# A minibinder at the strand edge of RuvA

An isoleucine just beyond a two-glycine turn marked this site on RuvA, a subunit of the Holliday junction branch migration complex from Candidatus Azambacteria. A 65-residue minibinder surrounded it with two helices and a strand, which paired with the target's own.

Target sequence: MISRLKGILETKAEKYVIMDIGGIGFKVFVSAATLENLPAAGQSATLHTHLNVREDALELYGFLTQEELNFFELLITVSGVGPRVALGVLSIAPVKTLAPAIARGEVEFLTKVSGIGTKIAQKIILELKDKIIKLGFEAGEAATLEDYEVIDALIGLGYTPSQARRAVRNLPKEIKGVEKRIKEALKTLGK

Starting binder: GGVDVIIFPPDGERKRYSFDEEAEEFYLELRDYLRENPDLDPEDRRQLREILDAVERFLERMRRQ

Co-folded model of the target and the binder:
């Protein structure tokens, strides 16, 4: 899947940029904060990207850091939280602020986002609190959502979250599948 | 709705595509663009090929519905 794009910023609009890659322009939705931190039009930029697949559309969403992308992808797993709402969450504070607040169960800041009422805010807290901790967002070492099942299994076997994340981060890319990745990670952990 | 893609051809005319109505046409044009432009920067070529593959997988999913 497309996770990173580098190109020339052709246009900076209110809610998106046009990124020129090899003579072809791609619309990439971004937060207001991302727009403010991107270089001027005509300059090169790299965005971490999420390809959102809908029944009738393909959409690109862009972030300045891998951590922001990983957090965005975590947010959209919650029913009632779509890409536009998740961008709204990332627009109110940095991940380093958002992740601890969710881990502590703080609901009120989320309800400030358009499209997030109390019910959705409580669902975000309920569904994401433990994932945020296990994936390492509070430590600034956030793993991808794709690795959650392997990390969670290693923690269940008695390893610390930091140990589990490190073991998974160091896995050869060629090793696919949850069971194989768990077995290989255990070898590096001394099992 | 959908994704807006703008092609910047050398002659200066822009083509705009909506994936909800024109994804197959975009796929074919991007494929032909890659074939007809052998002098593309290797990084640009790699990224466009990744996008081409993603559009192909999207089209395959739509045909199976």
């Amino acid at each position: 899947m497309i996770s990173r794009l580098k190109g020339i910023l052709e246009t900076k609009a209110e809610k998106y940029v046009i990124m020129d890659i090899g003579g072809i322009g791609f619309k990439v939705f971004v937060s207001a904060a991302t727009l403010e931190n991107l270089p001027a039009a005509g300059q090169s930029a790299t965005l971490h990207t999420h390809l959102n697949v809908r029944e009738d559309a393909l959409e690109l969403y862009g972030f300045l850091t891998q951590e922001e992308l990983n957090f965005f992808e975590l947010l959209i797993t919650v029913s009632g939280v779509g890409p536009r709402v998740a961008l709204g969450v990332l627009s109110i504070a940095p991940v380093k602020t958002l992740a601890p607040a969710i881990a502590r169960g703080e609901v009120e800041f989320l309800t400030k986002v358009s499209g997030i009422g109390t019910k959705i805010a409580q669902k975000i807290i309920l569904e994401l609190k433990d994932k945020i901790i296990k994936l390492g967002f509070e430590a600034g070492e956030a793993a991808t959502l794709e690795d959650y099942e392997v990390i969670d299994a290693l923690i269940g076997l008695g390893y610390t979250p930091s140990q589990a994340r490190r073991a998974v981060r160091n896995l050869p890319k060629e090793i696919k599948g949850v069971e194989k990745r768990i077995k290989e990670a255990l070898k590096t952990l001394g099992k | 709705g959908g994704v807006d893609v703008i092609i910047f051809p050398p002659d200066g005319e822009r083509k705009r595509y909506s994936f909800d109505e024109e994804a197959e046409e975009f796929y074919l044009e991007l494929r032909d663009y890659l074939r007809e432009n052998p002098d593309l920067d290797p990084e640009d070529r790699r990224q466009l090929r990744e996008i081409l593959d993603a559009v192909e997988r999207f089209l395959e999913r739509m045909r199976r519905q």

All structures and outcomes here were computed, and none was tested experimentally. Each variant was made from the incumbent, the best design so far. Residues belong to the binder unless assigned to the target.

## The paired strand and its flanking helices

The first variant changed aspartate 4 to asparagine, aspartate 20 to alanine, isoleucine 51 to tyrosine and methionine 62 to arginine. The first three had touched target Lys27, Asp56, and Ile2 with Phe26, respectively. With these edits in place, predicted binding rose, and all four were carried forward. Asn4 traded a salt bridge for a hydrogen bond to the target's Leu58 backbone. Ala20 gained a backbone bond to target Asp56, perhaps because two carboxylates no longer repelled each other.

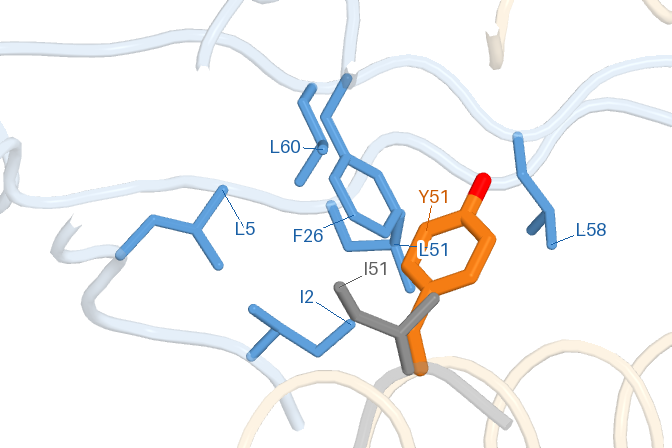
Isoleucine 51 (gray) to tyrosine (orange), beside target Ile2, Phe26 and Leu60 (blue). Only one of the repeated predictions is pictured each time, with dashes for its possible hydrogen bonds; only those that persist from model to model count as bonds in the text.

Next came valine 5 to asparagine, phenylalanine 8 to arginine, tyrosine 33 to leucine and glutamine 47 to leucine. Val5 had met target Phe26, both rings target Ile24, and Gln47 target Lys6. The modelled interaction lost much strength against the incumbent. No reliable pose emerged, though polar replacements at 5 and 8 plausibly suited this nonpolar surface poorly.

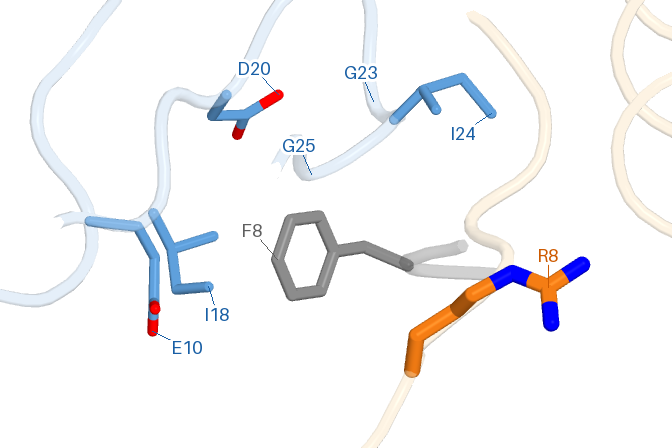
Phenylalanine 8 to arginine, overlaid on the earlier pose near target Glu10, Asp20 and Ile24.

Isoleucine 6 to histidine and tyrosine 33 to glutamine altered residues bonded to target Gly25 and Gly22; glutamate 50 to tryptophan and valine 55 to leucine altered neighbors of target Ile2 and Leu58. The predicted complex was far weaker. Trp50 reached more surface, but the binder shifted and position 6 lost its backbone bond, suggesting disrupted strand pairing.

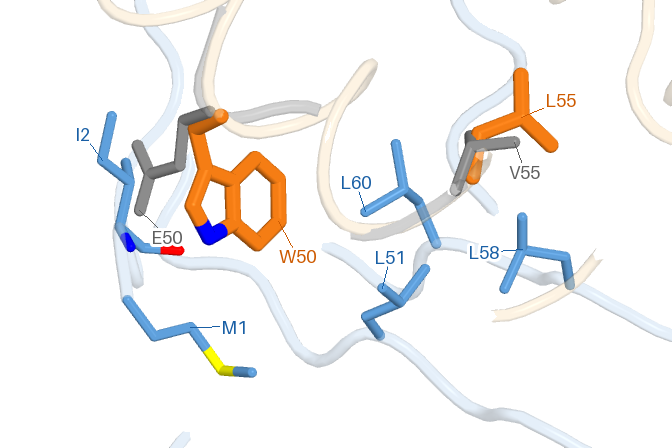
Glutamate 50 to tryptophan and valine 55 to leucine, near target Met1, Ile2 and Leu58.

Isoleucine 6 to histidine recurred with tyrosine 33 to isoleucine, arginine 57 to tyrosine and arginine 62 to histidine. The first two positions had held those glycine bonds, while the arginines only grazed the target. This variant was predicted to perform far worse than the incumbent. His6 kept its bond, but Ile33 had no group to bond target Gly22, possibly contributing to a shift in pose.

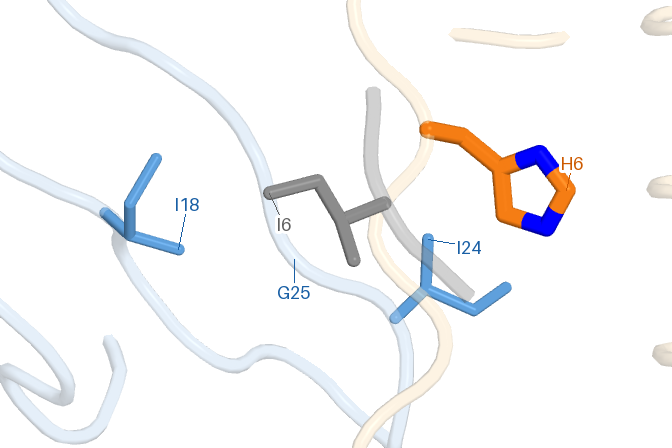
Isoleucine 6 to histidine, beside target Ile18, Ile24 and Gly25.

Another variant combined isoleucine 7 to leucine, phenylalanine 8 to serine, glutamate 50 to isoleucine and arginine 62 to asparagine. Ile7 had touched target Ile24, and Phe8 had covered target Glu10, Asp20 and Gly23 through Gly25. The binder showed a large loss in computed affinity. Leu7 and Ile50 preserved their packing, but Ser8 retained only a backbone bond, implicating the missing ring.

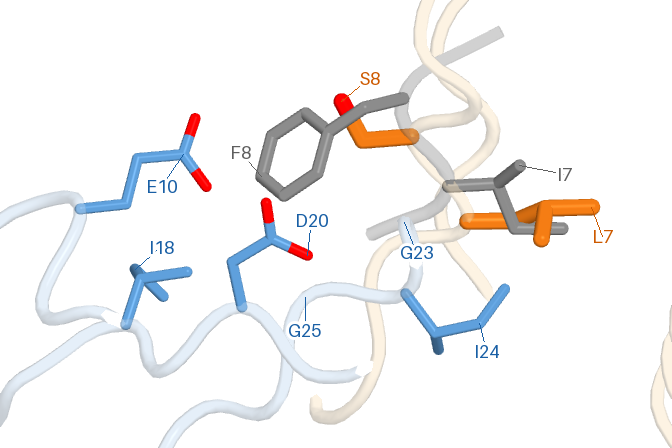
Phenylalanine 8 to serine and isoleucine 7 to leucine, near target Gly23, Ile24 and Gly25.

## The nonpolar face and its rim

Arginine 14 to histidine came with leucine 40 to tyrosine, leucine 48 to methionine and glutamate 50 to aspartate. The originals had contacted target Glu10, Gly22, Phe26 and Ile2, respectively. With these edits, predicted binding fell steeply. The salt bridge to target Glu10 vanished and the other three contacts faded, so several losses probably added up.

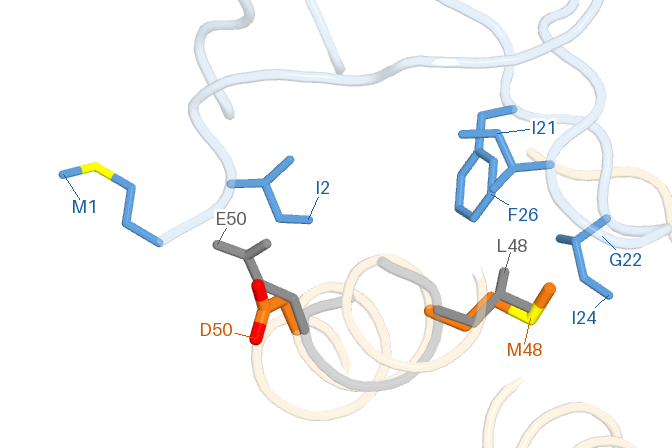
Leucine 48 to methionine and glutamate 50 to aspartate, near target Ile2, Ile21 and Phe26.

The second helix received leucine 48 to phenylalanine, valine 55 to tryptophan, arginine 57 to tryptophan and phenylalanine 58 to histidine. Leu48 had nestled among target Ile21, Ile24 and Phe26, with Val55 and Phe58 against target Leu58. The modelled interaction lost considerable strength. Crowding by larger rings was conceivable, but the binder could not be placed with confidence.

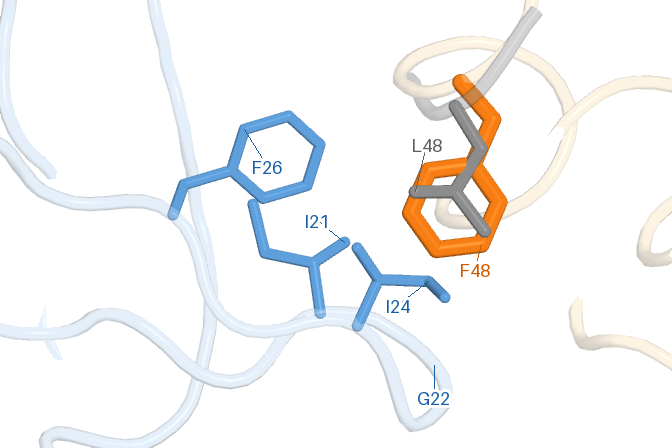
Leucine 48 to phenylalanine, with target Ile21, Ile24 and Phe26.

Isoleucine 6 to leucine and tyrosine 33 to phenylalanine accompanied glutamate 43 to methionine and arginine 57 to glutamine. Tyr33 had bonded to target Gly22; the last two positions made only glancing contacts. When these edits were introduced, the predicted complex was much weaker. Leu6 maintained strand pairing and Phe33 still met target Ile24, leaving the absent hydroxyl a likely cause.

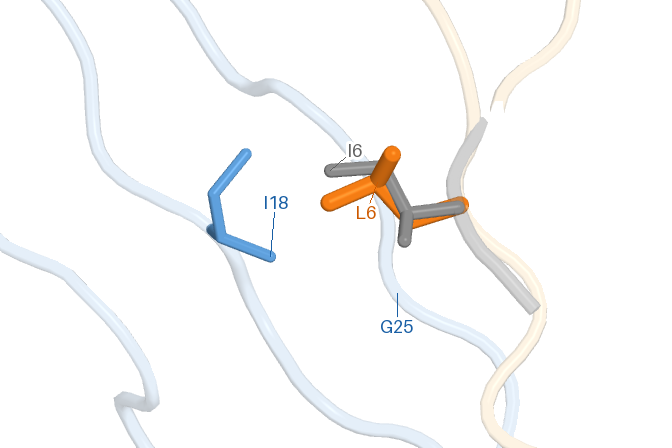
Isoleucine 6 to leucine, beside target Ile18 and Gly25.

The next edits were isoleucine 6 to serine, alanine 20 to glutamine, aspartate 44 to leucine and glutamate 50 to leucine. The first three positions had hydrogen-bonded to target Gly25, Asp56 and Gly22. In the predictions, this variant performed far worse than the incumbent. No dependable pose was available to explain it, although leucine could not supply aspartate's polar group.

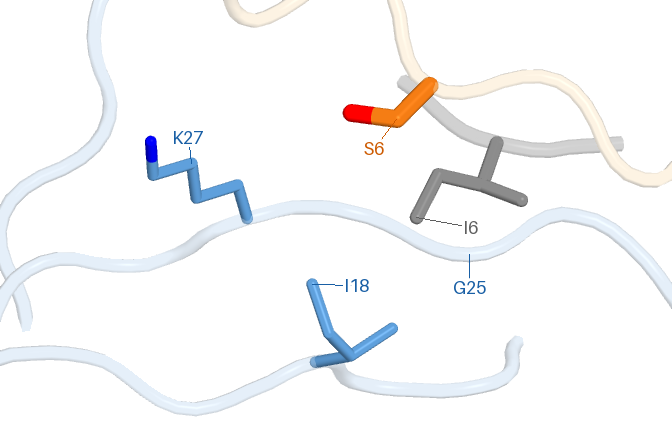
Isoleucine 6 to serine, overlaid on the earlier pose near target Ile18, Gly25 and Lys27.

## The acidic loop and the glycine turn

Phenylalanine 19 to aspartate joined tyrosine 33 to phenylalanine, leucine 52 to arginine and arginine 62 to methionine. Phe19 had rested on target Leu58, while Leu52 had no lasting target contact. Afterward, the binder showed a large loss in expected affinity. Asp19 disengaged, perhaps repelled by the target's acidic loop, and the bonds to target Asp56 and Gly22 disappeared.

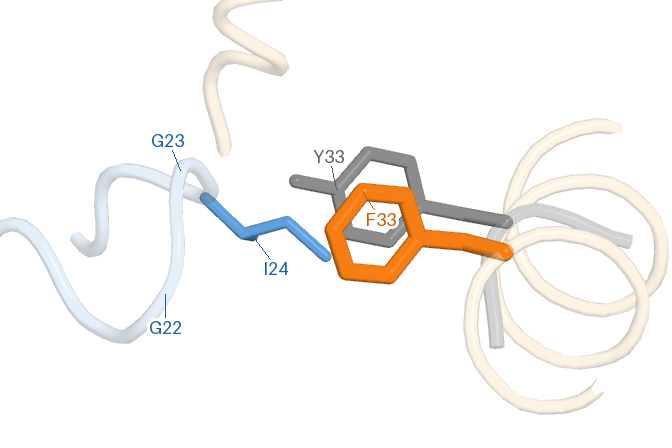
Tyrosine 33 to phenylalanine, beside target Gly22, Gly23 and Ile24.

Asparagine 4 to aspartate and phenylalanine 19 to leucine changed two partners of target Leu58, while alanine 54 to glutamate and arginine 62 to methionine changed marginal contacts. With these in place, predicted binding stayed about level, and the incumbent remained. Leu19 preserved the nonpolar contact. Glu54 reached target Ile2 and Leu51, possibly offsetting hydrogen bonds lost at positions 4 and 20.

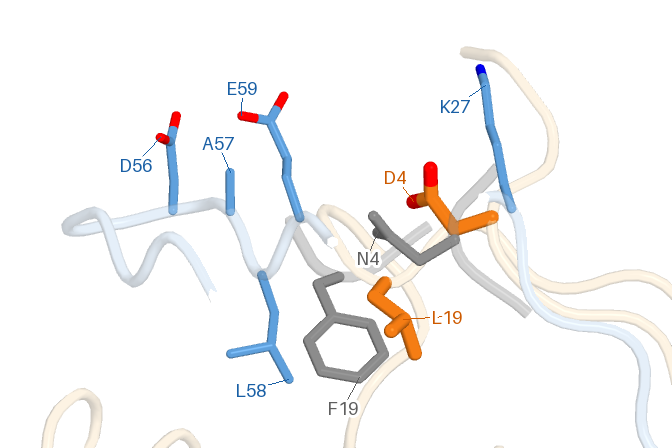
Asparagine 4 to aspartate and phenylalanine 19 to leucine, near target Lys27, Asp56 and Leu58.

Alanine 54 to glutamate returned with arginine 16 to glutamate, serine 18 to aspartate and tyrosine 33 to histidine. Only Tyr33 had engaged the target firmly, at Gly22 and Ile24. The modelled interaction gained strength over the incumbent, and all four edits were kept. His33 preserved both the hydrogen bond and the packing, as a polar ring can, while Glu54 again met target Ile2 and Leu51. Added packing may have helped, but no edit was isolated.

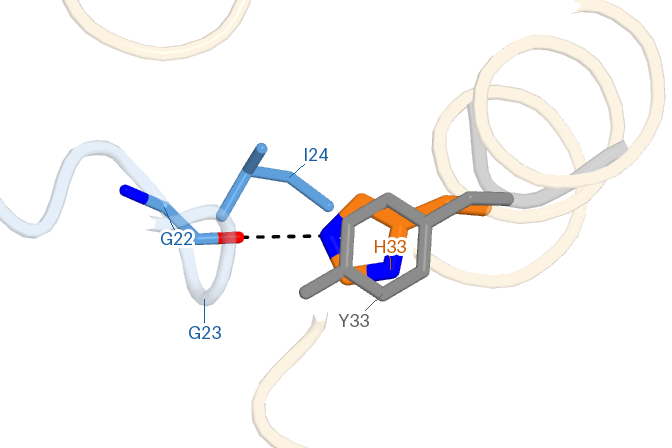
Tyrosine 33 to histidine, beside target Gly22, Gly23 and Ile24.

## The surface beneath the second helix

The new incumbent received asparagine 4 to glutamine, aspartate 44 to glutamate, leucine 48 to serine and phenylalanine 58 to isoleucine. Asn4 had paired with target Lys27, Leu48 had covered the nonpolar face, and Phe58 had spanned target Glu55 through Leu58. The predicted complex was far weaker. Glu44 kept its contacts, but Gln4 lost its bonds, Ile58 covered less of the loop, and Ser48 seemed too small and polar for its site.

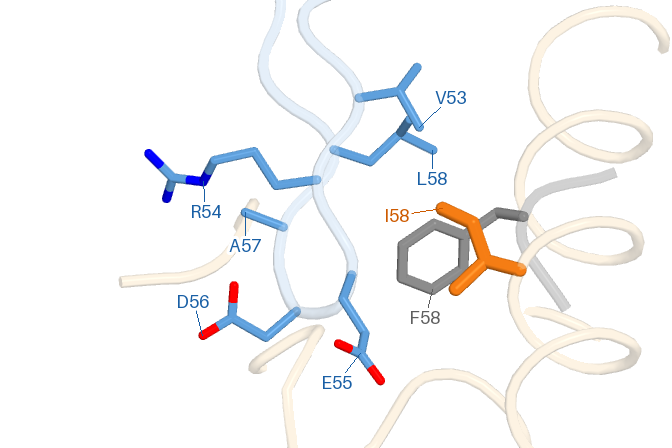
Phenylalanine 58 to isoleucine, beside target Val53 through Leu58.

Isoleucine 6 to alanine, isoleucine 7 to lysine, phenylalanine 19 to methionine and leucine 48 to phenylalanine replaced partners of target Ile18, Ile24, Leu58 and Ile21, respectively. This variant was computed to perform much worse than the incumbent. The last three positions retained most contacts, but Ala6 lost its packing and backbone bond, perhaps because alanine favors strands less than isoleucine does.

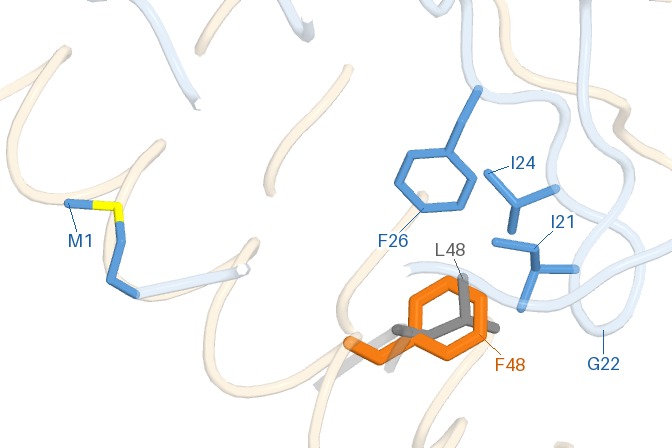
Leucine 48 to phenylalanine, near target Ile21, Gly22, Ile24 and Phe26.

Phenylalanine 8 to threonine came with tyrosine 51 to tryptophan, phenylalanine 58 to arginine and arginine 61 to tryptophan. The phenylalanines had covered the glycine turn and acidic loop, and Tyr51 had touched target Phe26. The binder showed a steep loss in predicted affinity. Trp51 added target Ile2, Leu51 and Leu60, apparently too little to repay the surface that Thr8 and Arg58 uncovered.

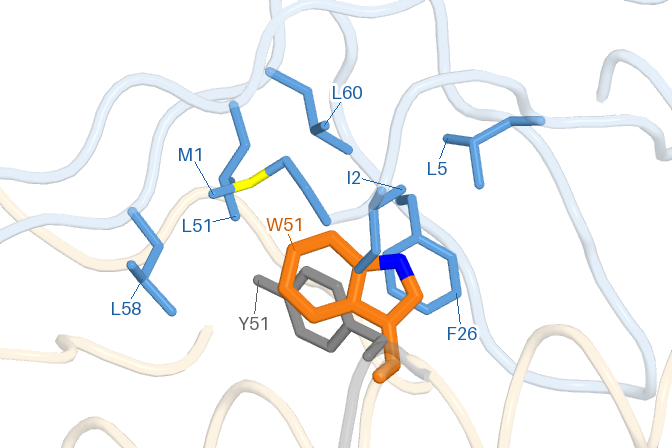
Tyrosine 51 to tryptophan, among target Ile2, Phe26, Leu51 and Leu60.

Asparagine 4 to aspartate and tyrosine 51 to phenylalanine altered partners of target Lys27 and Phe26; glutamate 16 to proline and leucine 52 to arginine lay outside the contact surface. With these edits, modelled binding fell sharply. Phe51 packed more widely, but the binder moved and positions 4 and 8 lost backbone bonds. Proline in a strand, or the new charge at 52, may have disturbed the fold.

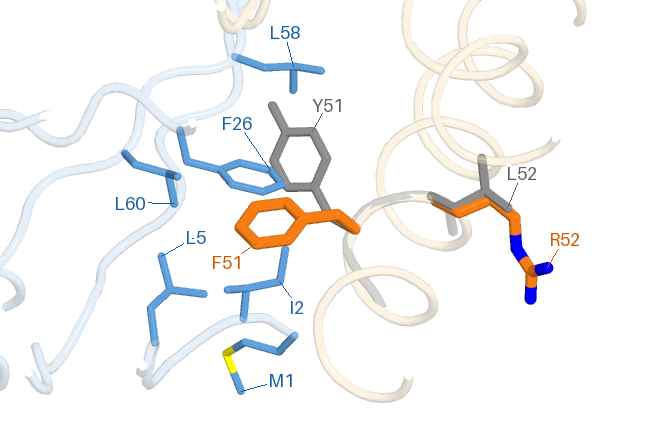
Tyrosine 51 to phenylalanine and leucine 52 to arginine, with target Ile2, Leu5 and Phe26.

## The first helix and the loop before it

Aspartate 18 to glutamate, phenylalanine 19 to aspartate, histidine 33 to phenylalanine and arginine 62 to methionine came together. Phe19 had touched target Leu58, and His33 target Gly22 and Ile24. The predicted interaction lost much of the incumbent's strength. Asp19 again disengaged and Phe33 packed without bonding, and both probably contributed.

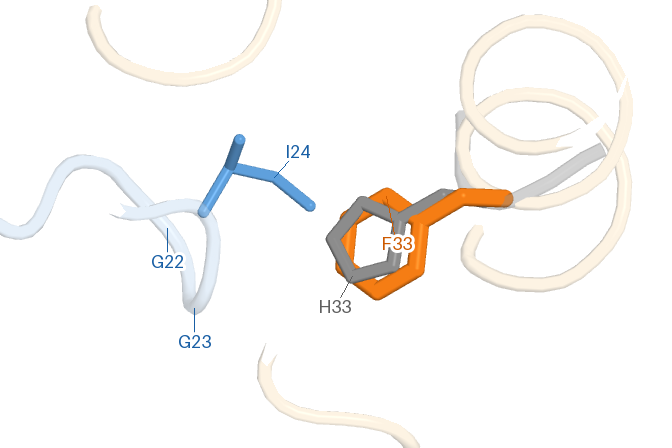
Histidine 33 to phenylalanine, beside target Gly22, Gly23 and Ile24.

Isoleucine 7 to valine, leucine 30 to serine and histidine 33 to phenylalanine changed neighbors of target Ile24, alongside phenylalanine 19 to tyrosine at target Leu58. When these were introduced, the computed complex was far weaker. Tyr19 held its contact, but Val7 and Ser30 scarcely reached target Ile24 and Phe33 lacked the hydrogen bond, suggesting a looser hold around the turn.

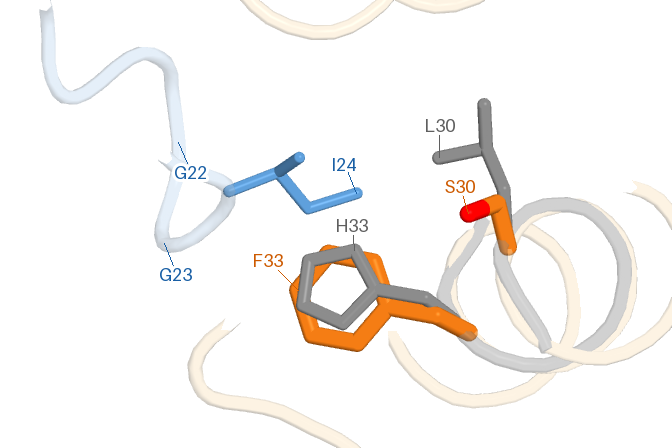
Histidine 33 to phenylalanine and leucine 30 to serine, near target Gly22, Gly23 and Ile24.

## The whole interface

The best design was the twelfth variant, predicted to bind far better than the start. It carried Asn4, Ala20, Tyr51 and Arg62 from the first variant, plus Glu16, Asp18, His33 and Glu54.

Final binder: GGVNVIIFPPDGERKEYDFAEEAEEFYLELRDHLRENPDLDPEDRRQLREYLDEVERFLERRRRQ

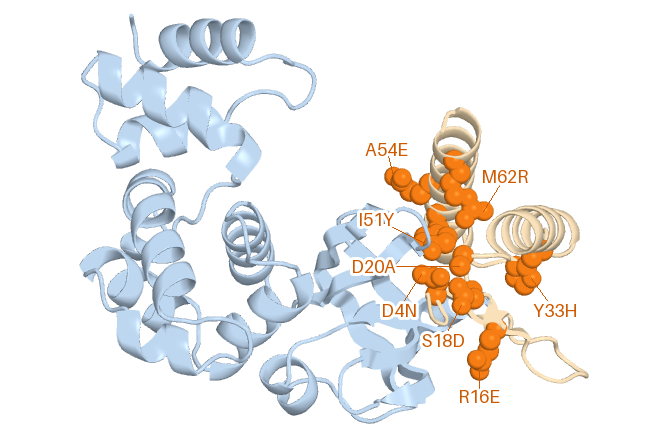
The final complex, with the target pale blue, the binder pale orange and side chains changed from the start as orange spheres.

Because edits came in groups, the preferences of single positions remained inferences. The predictions favored a strand bonded through positions 4, 6 and 8 to target Lys27, Gly25 and Gly23, with nonpolar side chains at 5 to 7 and a phenyl ring at 8. They favored enclosing target Ile24 with Ile7, Leu30, Leu48 and a ring at 33, histidine or tyrosine, that could also donate a hydrogen bond to target Gly22. Farther along, they favored Tyr51 against target Phe26, Phe58 across the acidic loop, and phenylalanine or leucine at 19 against target Leu58, with Arg14 pairing with target Glu10 at the rim.

The predictions disfavored variants that shrank these nonpolar anchors, put aspartate at 19, or gave up either role of position 33. Extra tryptophan packing on the second helix did not rescue designs that had lost such contacts.